# Tuning a minibinder against a PAS domain, swap by swap

The target was a PAS fold-4 domain-containing protein from Desulfohalobiaceae.

Target sequence: MDTAIDFETIVQKVAQVAIVLDAELTIVWANAKAAEVAGCDPVGQKCYAVYQDRQTPCEGCHTLETFATGKSIPNTSTVTEADGSQRFFDGFTTVVGRDADGTIRYVAEVAGEVPHL

Starting minibinder: SMMEKALKLVEKLKEEAEKKGDEKQARNLEFVIIAILLFYILGSELIKKQGDAPKLFKYRKENLIEAIEFIRDHFGLDPKIADKIINFIKSN

Here is the predicted structure of the unmutated complex.
Amino acid sequence: MDTAIDFETIVQKVAQVAIVLDAELTIVWANAKAAEVAGCDPVGQKCYAVYQDRQTPCEGCHTLETFATGKSIPNTSTVTEADGSQRFFDGFTTVVGRDADGTIRYVAEVAGEVPHL
Amino acid sequence: SMMEKALKLVEKLKEEAEKKGDEKQARNLEFVIIAILLFYILGSELIKKQGDAPKLFKYRKENLIEAIEFIRDHFGLDPKIADKIINFIKSN
């Protein structure tokens, strides 16, 4: 007998950060690791606000580059904790949703924690 | 489904890499697992909520393949492993 896969459970258990963003950089979906790194439920918030404590997009935002080009882009980031300690992430941004006319509607950021950049 | 079979294939390959102590390939294969999951979950969950799920499915196969090729080229996923996964996705 084939064992049914519970995709939602698997994506919540992976060690990597996974978030999905719309073109306004609002997080529309996030896995459990992404929420752990944010220290809150990041859905509905701007990625630059919840992860970078910024009021505007980061300079050279790779998610916006993926929206503009349709290509996967390497992406590294640093998240500073409330106590001043830093966590480092290495991953990529990639297209995960288009509407019927081909317009890119959703980009994902996938990133694994690394000891340093 | 094809996504379930692809996920089982990639999870088996990741377990094999872990048993060999190949942490780089195990991490690369976890990136592939996440890409497959995003292709499947977001096509059904987010786009259902917005009414576009059936229209976006065909774009997701090509986007998933592009993501795997990127993981191969940028993160160094073994080309033989990448081709096995890509060919499985293309054949289904």
């Amino acid at each position: 007998m084939d064992t049914a896969i519970d995709f939602e459970t698997i994506v919540q258990k992976v060690a990597q950060v996974a978030i999905v963003l719309d073109a306004e950089l609002t997080i529309v979906w996030a896995n459990a690791k992404a929420a752990e790194v944010a220290g809150c439920d990041p859905v509905g918030q701007k990625c630059y606000a919840v992860y970078q404590d910024r009021q505007t997009p980061c300079e050279g935002c790779h998610t916006l580059e993926t929206f503009a080009t349709g290509k996967s882009i390497p992406n590294t980031s640093t998240v500073t904790e409330a106590d001043g300690s830093q966590r480092f992430f290495d991953g990529f941004t990639t297209v995960v949703g288009r509407d019927a006319d081909g317009t890119i509607r959703y980009v994902a950021e996938v990133a694994g924690e690394v000891p340093h950049l | 489904s094809m996504m379930e079979k692809a996920l089982k294939l990639v999870e088996k390959l990741k377990e094999e890499a872990e048993k060999k102590g190949d942490e780089k390939q195990a991490r690369n294969l976890e990136f592939v697992i996440i890409a497959i999951l995003l292709f499947y979950i977001l096509g059904s969950e987010l786009i259902k909520k917005q009414g576009d799920a059936p229209k976006l499915f065909k774009y997701r196969k090509e986007n998933l393949i592009e993501a795997i090729e990127f993981i191969r080229d940028h993160f160094g996923l073994d080309p033989k492993i990448a081709d096995k996964i890509i060919n499985f996705i293309k054949s289904n």

Every structure and binding effect described here was computed, not measured.

## 1. R27F/L42F

The R27F/L42F variant came out ahead in the prediction. In the binder's second helix, R27 had hydrogen-bonded to the backbone of target D90 and G112. F27 instead lay against G112 and V114, with a backbone hydrogen bond to Q16. Farther along the helix, F42 kept leucine's contact with target V20 and traded V96 for W29. Both rings found nonpolar company, though neither could be credited alone. This variant became the template for further swaps.

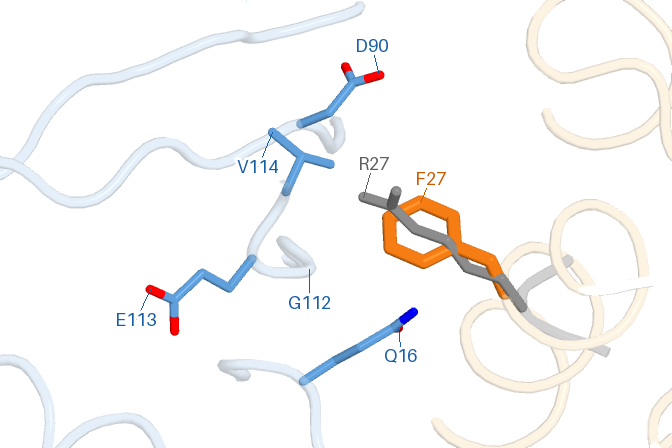
R27F near target Q16, D90, G112 and V114, with the old side chain in gray, the new one in orange and target residues in blue. Each close-up shows one of several predicted models, with close polar atoms joined by dashes; the text goes by what most predictions agree on, which may be fewer bonds.

## 2. N63D

N63D left predicted affinity about the same. This third-helix position still touched target V95, and its hydrogen bond to R98 became a salt bridge. Charged groups pay to shed water, which may have cancelled any gain. The template kept N63.

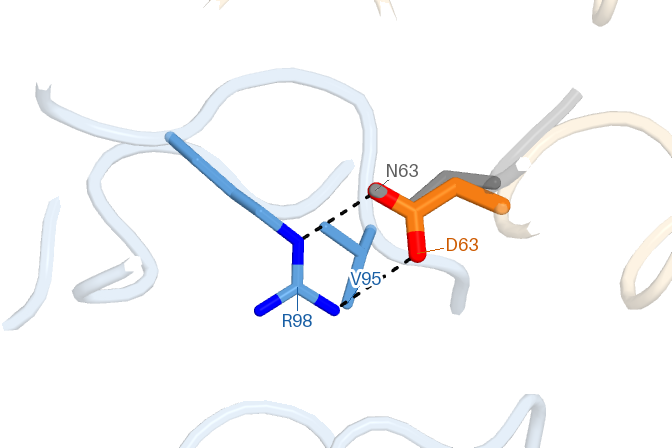
N63D beside target V95 and R98.

## 3. F70M

Predicted affinity increased with F70M. In the third helix, phenylalanine had rested on target S72, I73, P74 and F92, and methionine retained all but I73. Elsewhere, binder F39 gained contact with target T94 and V95. A nonaromatic, more flexible side chain may have let the helices settle better. M70 joined the template.

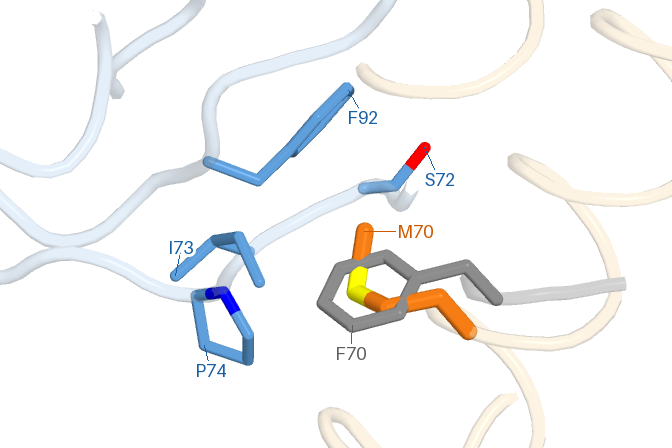
F70M with target S72, I73, P74 and F92.

## 4. D52N

D52N was predicted to impair binding. Both side chains at this binder loop position touched target A100, so the local contacts offered no explanation. Binder N63 lost its hydrogen bond to target R98, but that also happened in variants that fared no worse than their template. D52 stayed.

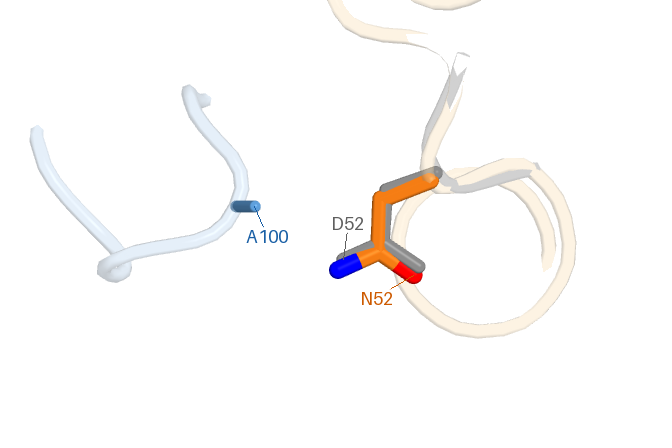
D52N next to target A100.

## 5. M70V

M70V came out behind in the prediction. Valine still touched target S72 and P74 but no longer reached F92. Its short, branched side chain was probably too small to span this patch, and it is also less suited to a helix. Methionine was retained.

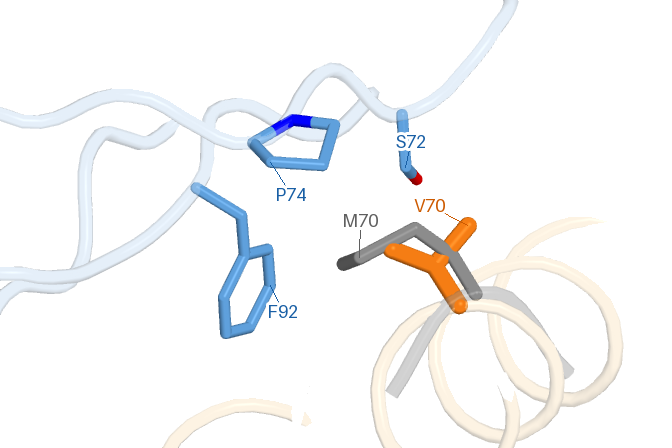
M70V with target S72, P74 and F92.

## 6. L37H

L37H was expected to hurt binding. From the binder's second helix, histidine met the same residues as leucine had: F7, I10 and V11 on a target helix. The likely problem was chemistry, since these greasy side chains offer no hydrogen-bonding partner for a polar ring. The template kept L37.

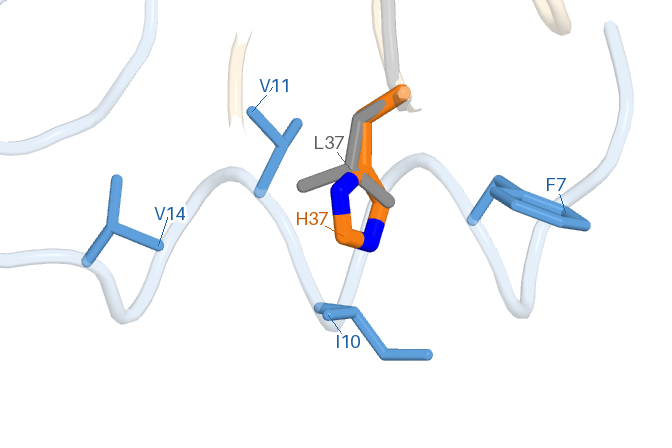
L37H facing target F7, I10, V11 and V14.

## 7. F39I

F39I was predicted to improve binding. Phenylalanine had spread across T94, V95 and V96 on a target strand, whereas isoleucine touched only V96. Meanwhile, the binder's neighboring L38 picked up target V11 and V96. Trimming the ring may have let the second helix seat more snugly. I39 was carried forward.

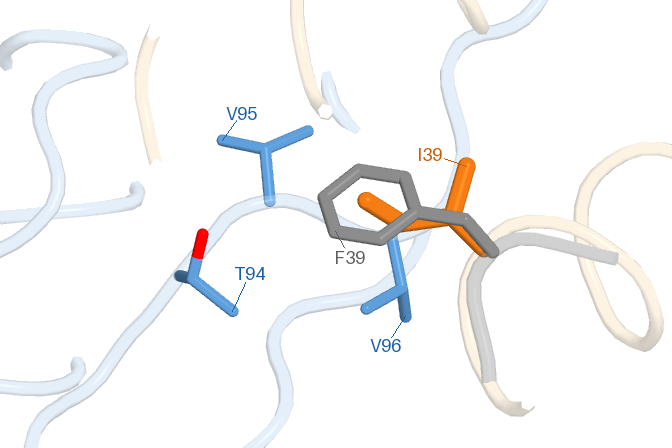
F39I alongside target T94, V95 and V96.

## 8. F31G/K49E/R60M/F75K

Predicted affinity increased with F31G/K49E/R60M/F75K. At the end of the binder's second helix, K49 had lacked a stable partner, while E49 formed a salt bridge with target R105. In the third helix, K75 kept phenylalanine's contacts with target G91 and F92, adding a salt bridge to D90 and a hydrogen bond to the G91 backbone. Lysine suits such a site because it carries its charge on a long hydrocarbon stem.

Glycine at binder position 31 gave up most of the old ring's contact with target G91, F92 and V110. Position 60 had no lasting target contact before or after. The new charge pairs were a plausible source of the gain, but no swap was tested alone. All four entered the template.

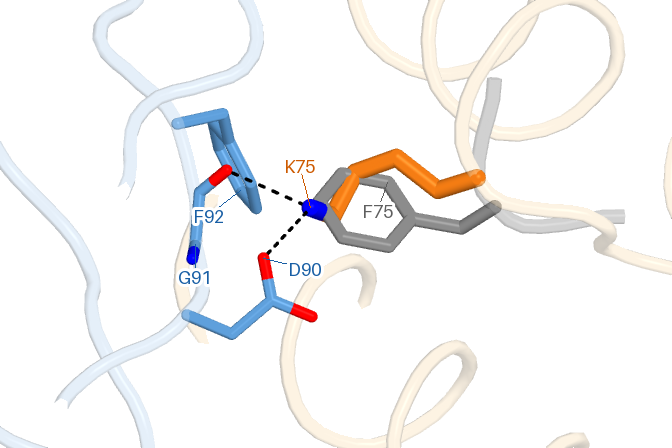
F75K with target D90, G91 and F92.

## 9. M70L

M70L made no real difference to predicted binding. Leucine covered target S72, P74 and F92, as methionine did, and also touched I73. Together with the earlier swaps here, this suggested a preference for an aliphatic side chain long enough to reach F92. M70 remained.

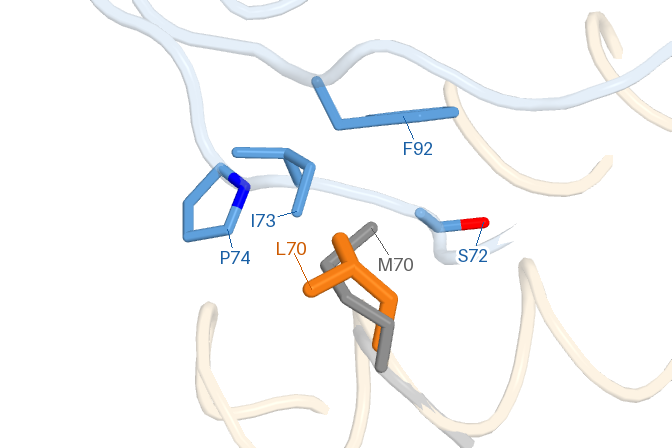
M70L against target S72, I73, P74 and F92.

## 10. L46Y/E49Q/D52L/A67K

The L46Y/E49Q/D52L/A67K variant came out behind in the prediction. Binder L46 had nestled against target G97, R98 and Y106, whereas tyrosine lay on R98, D99 and A100 and hydrogen-bonded to the D99 backbone. Binder Q50 lost its own hold on D99. Neutral Q49 gave up the salt bridge to target R105, and L52 lost a faint contact with A100.

In the third helix, K67 replaced a barely engaged alanine and hydrogen-bonded to target T94 and the V95 backbone. The new bonds apparently did not repay the losses, though no single swap could be blamed. None was kept.

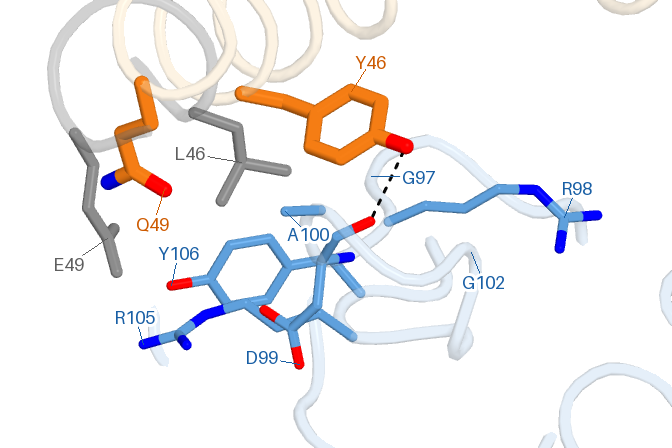
L46Y and E49Q near target G97, R98, D99, A100, R105 and Y106.

## 11. L46I

With L46I, predicted affinity held steady. Isoleucine preserved the contacts with target G97, R98 and Y106 and also touched R105. The site seemed to accept either shape of medium-sized hydrophobic side chain, and the template stayed as it was.

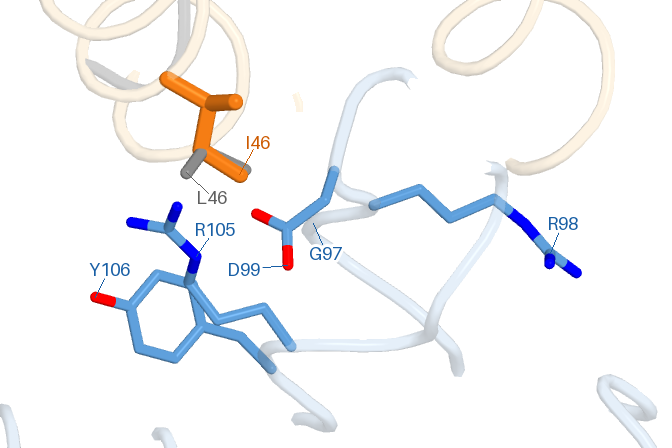
L46I among target G97, R98, R105 and Y106.

## 12. E30Q/L37I/Y40V/D52M

E30Q/L37I/Y40V/D52M finished level with the template in the prediction. In the binder's second helix, Q30 stayed against target Q16 but lost glutamate's hydrogen bond to the A15 backbone. I37 still covered target F7, I10 and V11, and V40 touched F7 as tyrosine had. In the loop, M52 leaned more firmly on target A100. Unlike histidine, isoleucine kept position 37 nonpolar, which may explain why it was tolerated here. The swaps were not adopted.

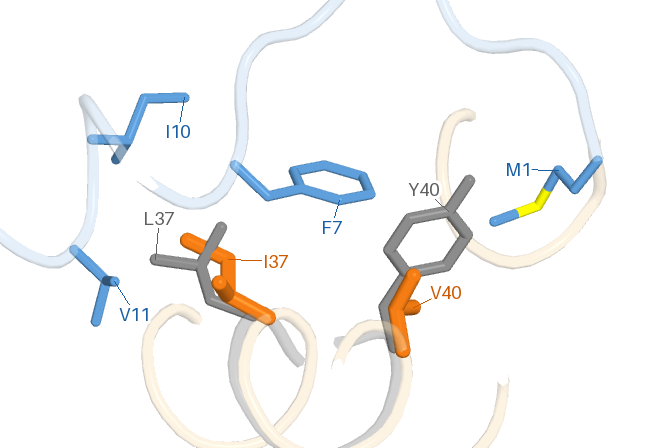
L37I and Y40V with target F7, I10 and V11.

## 13. I34R/L38G/I39E/Y59M

Predicted affinity decreased sharply with I34R/L38G/I39E/Y59M, and the variant could not be placed reliably on the target. In the template, binder I34 had touched target V14, Q16 and V110, L38 had met V11, V20, W29 and V96, and I39 had rested on V96. Binder Y59 had lain along the target's R98–G102 stretch, hydrogen-bonding to the backbone of A100 and G102.

Putting charges into a hydrophobic face while removing a central leucine probably dismantled the core of the interface. Methionine also lacks tyrosine's hydroxyl. The individual costs could not be separated, and the variant was dropped.

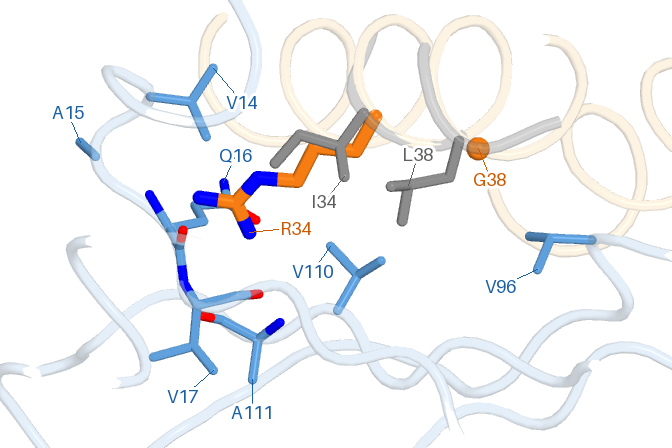
I34R and L38G, with the variant overlaid on the template's pose, near target V14, Q16, V96 and V110.

## 14. E4D/G31V/I39H/L46Q

E4D/G31V/I39H/L46Q was predicted to impair binding severely. In the binder's first helix, E4 had touched target I5 and F7, while the shorter D4 only grazed F7. V31 gained contact with target F92, but nearby binder F27 lost D90, V114 and its backbone bond to Q16. H39 stayed on target V96 and added hydrogen bonds to T94 and the V95 backbone. Q46 retained Y106 but let go of G97 and R98.

Polar replacements at 39 and 46, or crowding at 31, could each have contributed. The template was unchanged.

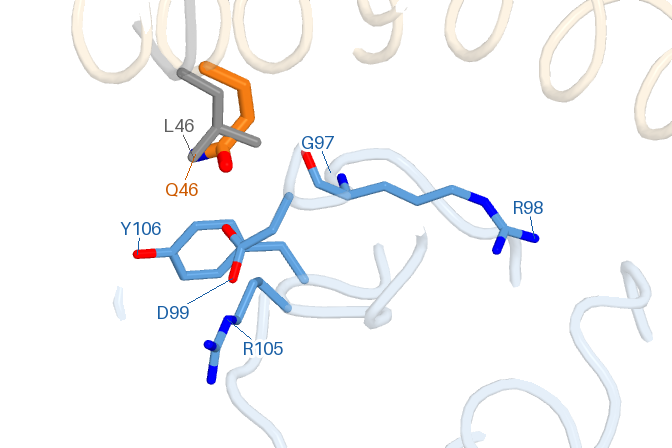
L46Q near target G97, R98 and Y106.

## 15. I34V

I34V was expected neither to help nor to hurt. Valine lost the contact with target Q16 but held on to V14 and V110, suggesting that those hydrophobic partners mattered more. I34 stayed.

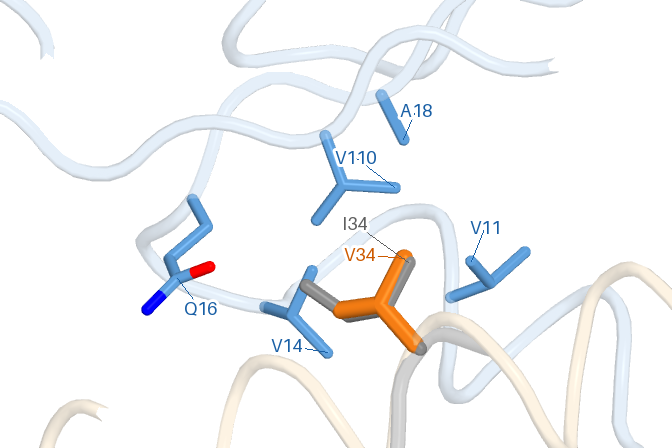
I34V with target V14, Q16 and V110.

## 16. L7M/F27M/E30Q/D52A

Predicted binding was essentially unchanged by L7M/F27M/E30Q/D52A. Binder M7 touched target F7 just as leucine had, and A52, like aspartate, only brushed A100. M27 made no lasting contact, giving up target Q16, D90, G112 and V114, while Q30 again lost the bond to the A15 backbone. Those contacts may therefore have been dispensable, unless another swap compensated. The template was retained.

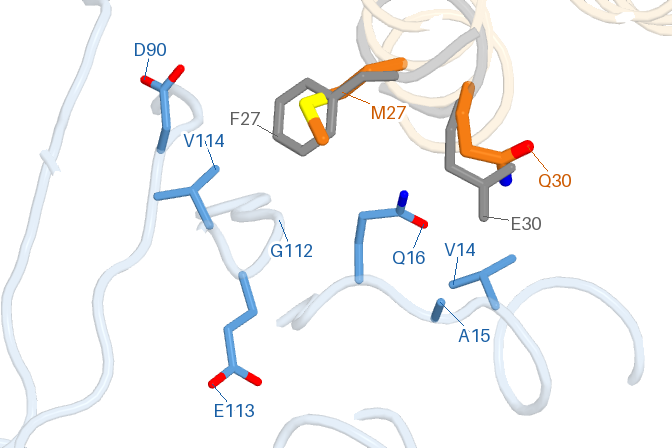
F27M and E30Q near target A15, Q16, D90, G112 and V114.

## 17. I36V

I36V had no appreciable effect on predicted affinity. Both side chains at this second-helix position only skimmed target F7, so there was probably little to gain or lose. The swap was not kept.

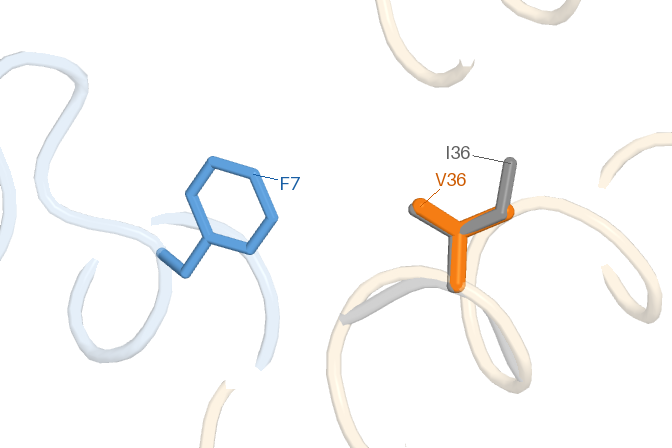
I36V near target F7.

## What the target wants from a binder

The best design was variant 8, which carried R27F/F31G/F39I/L42F/K49E/R60M/F70M/F75K. It came out far ahead of the starting binder in the prediction, with a confidently modelled interface.

Final minibinder: SMMEKALKLVEKLKEEAEKKGDEKQAFNLEGVIIAILLIYIFGSELIKEQGDAPKLFKYMKENLIEAIEMIRDHKGLDPKIADKIINFIKSN

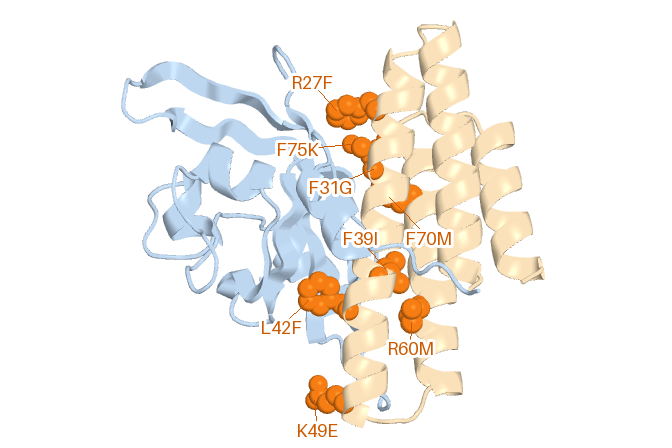
The final complex, with the target in pale blue, the binder in pale orange and side chains that differ from the start as orange spheres.

The predictions favored a hydrophobic face on the binder's second helix. I34, L37, L38, I39, F42 and L46 covered the target's F7, I10, V11, V14, V20, W29, V96, Y106 and V110. Similar aliphatic residues were tolerated at binder positions 34, 37 and 46, and isoleucine beat phenylalanine at 39. In the third helix, methionine or leucine suited position 70, where either reached target F92.

Around that core, the favored design paired binder E49 with target R105 and binder K75 with target D90, while Q50 and Y59 hydrogen-bonded to the target's D99–G102 loop. These features were never tested singly, and a further salt bridge from binder position 63 brought no predicted gain.

The predictions argued against histidine at binder position 37, valine at 70 and, for unclear reasons, asparagine at 52. Above all, they disfavored combinations that put polar or charged residues into the second helix's hydrophobic face, even when new hydrogen bonds formed.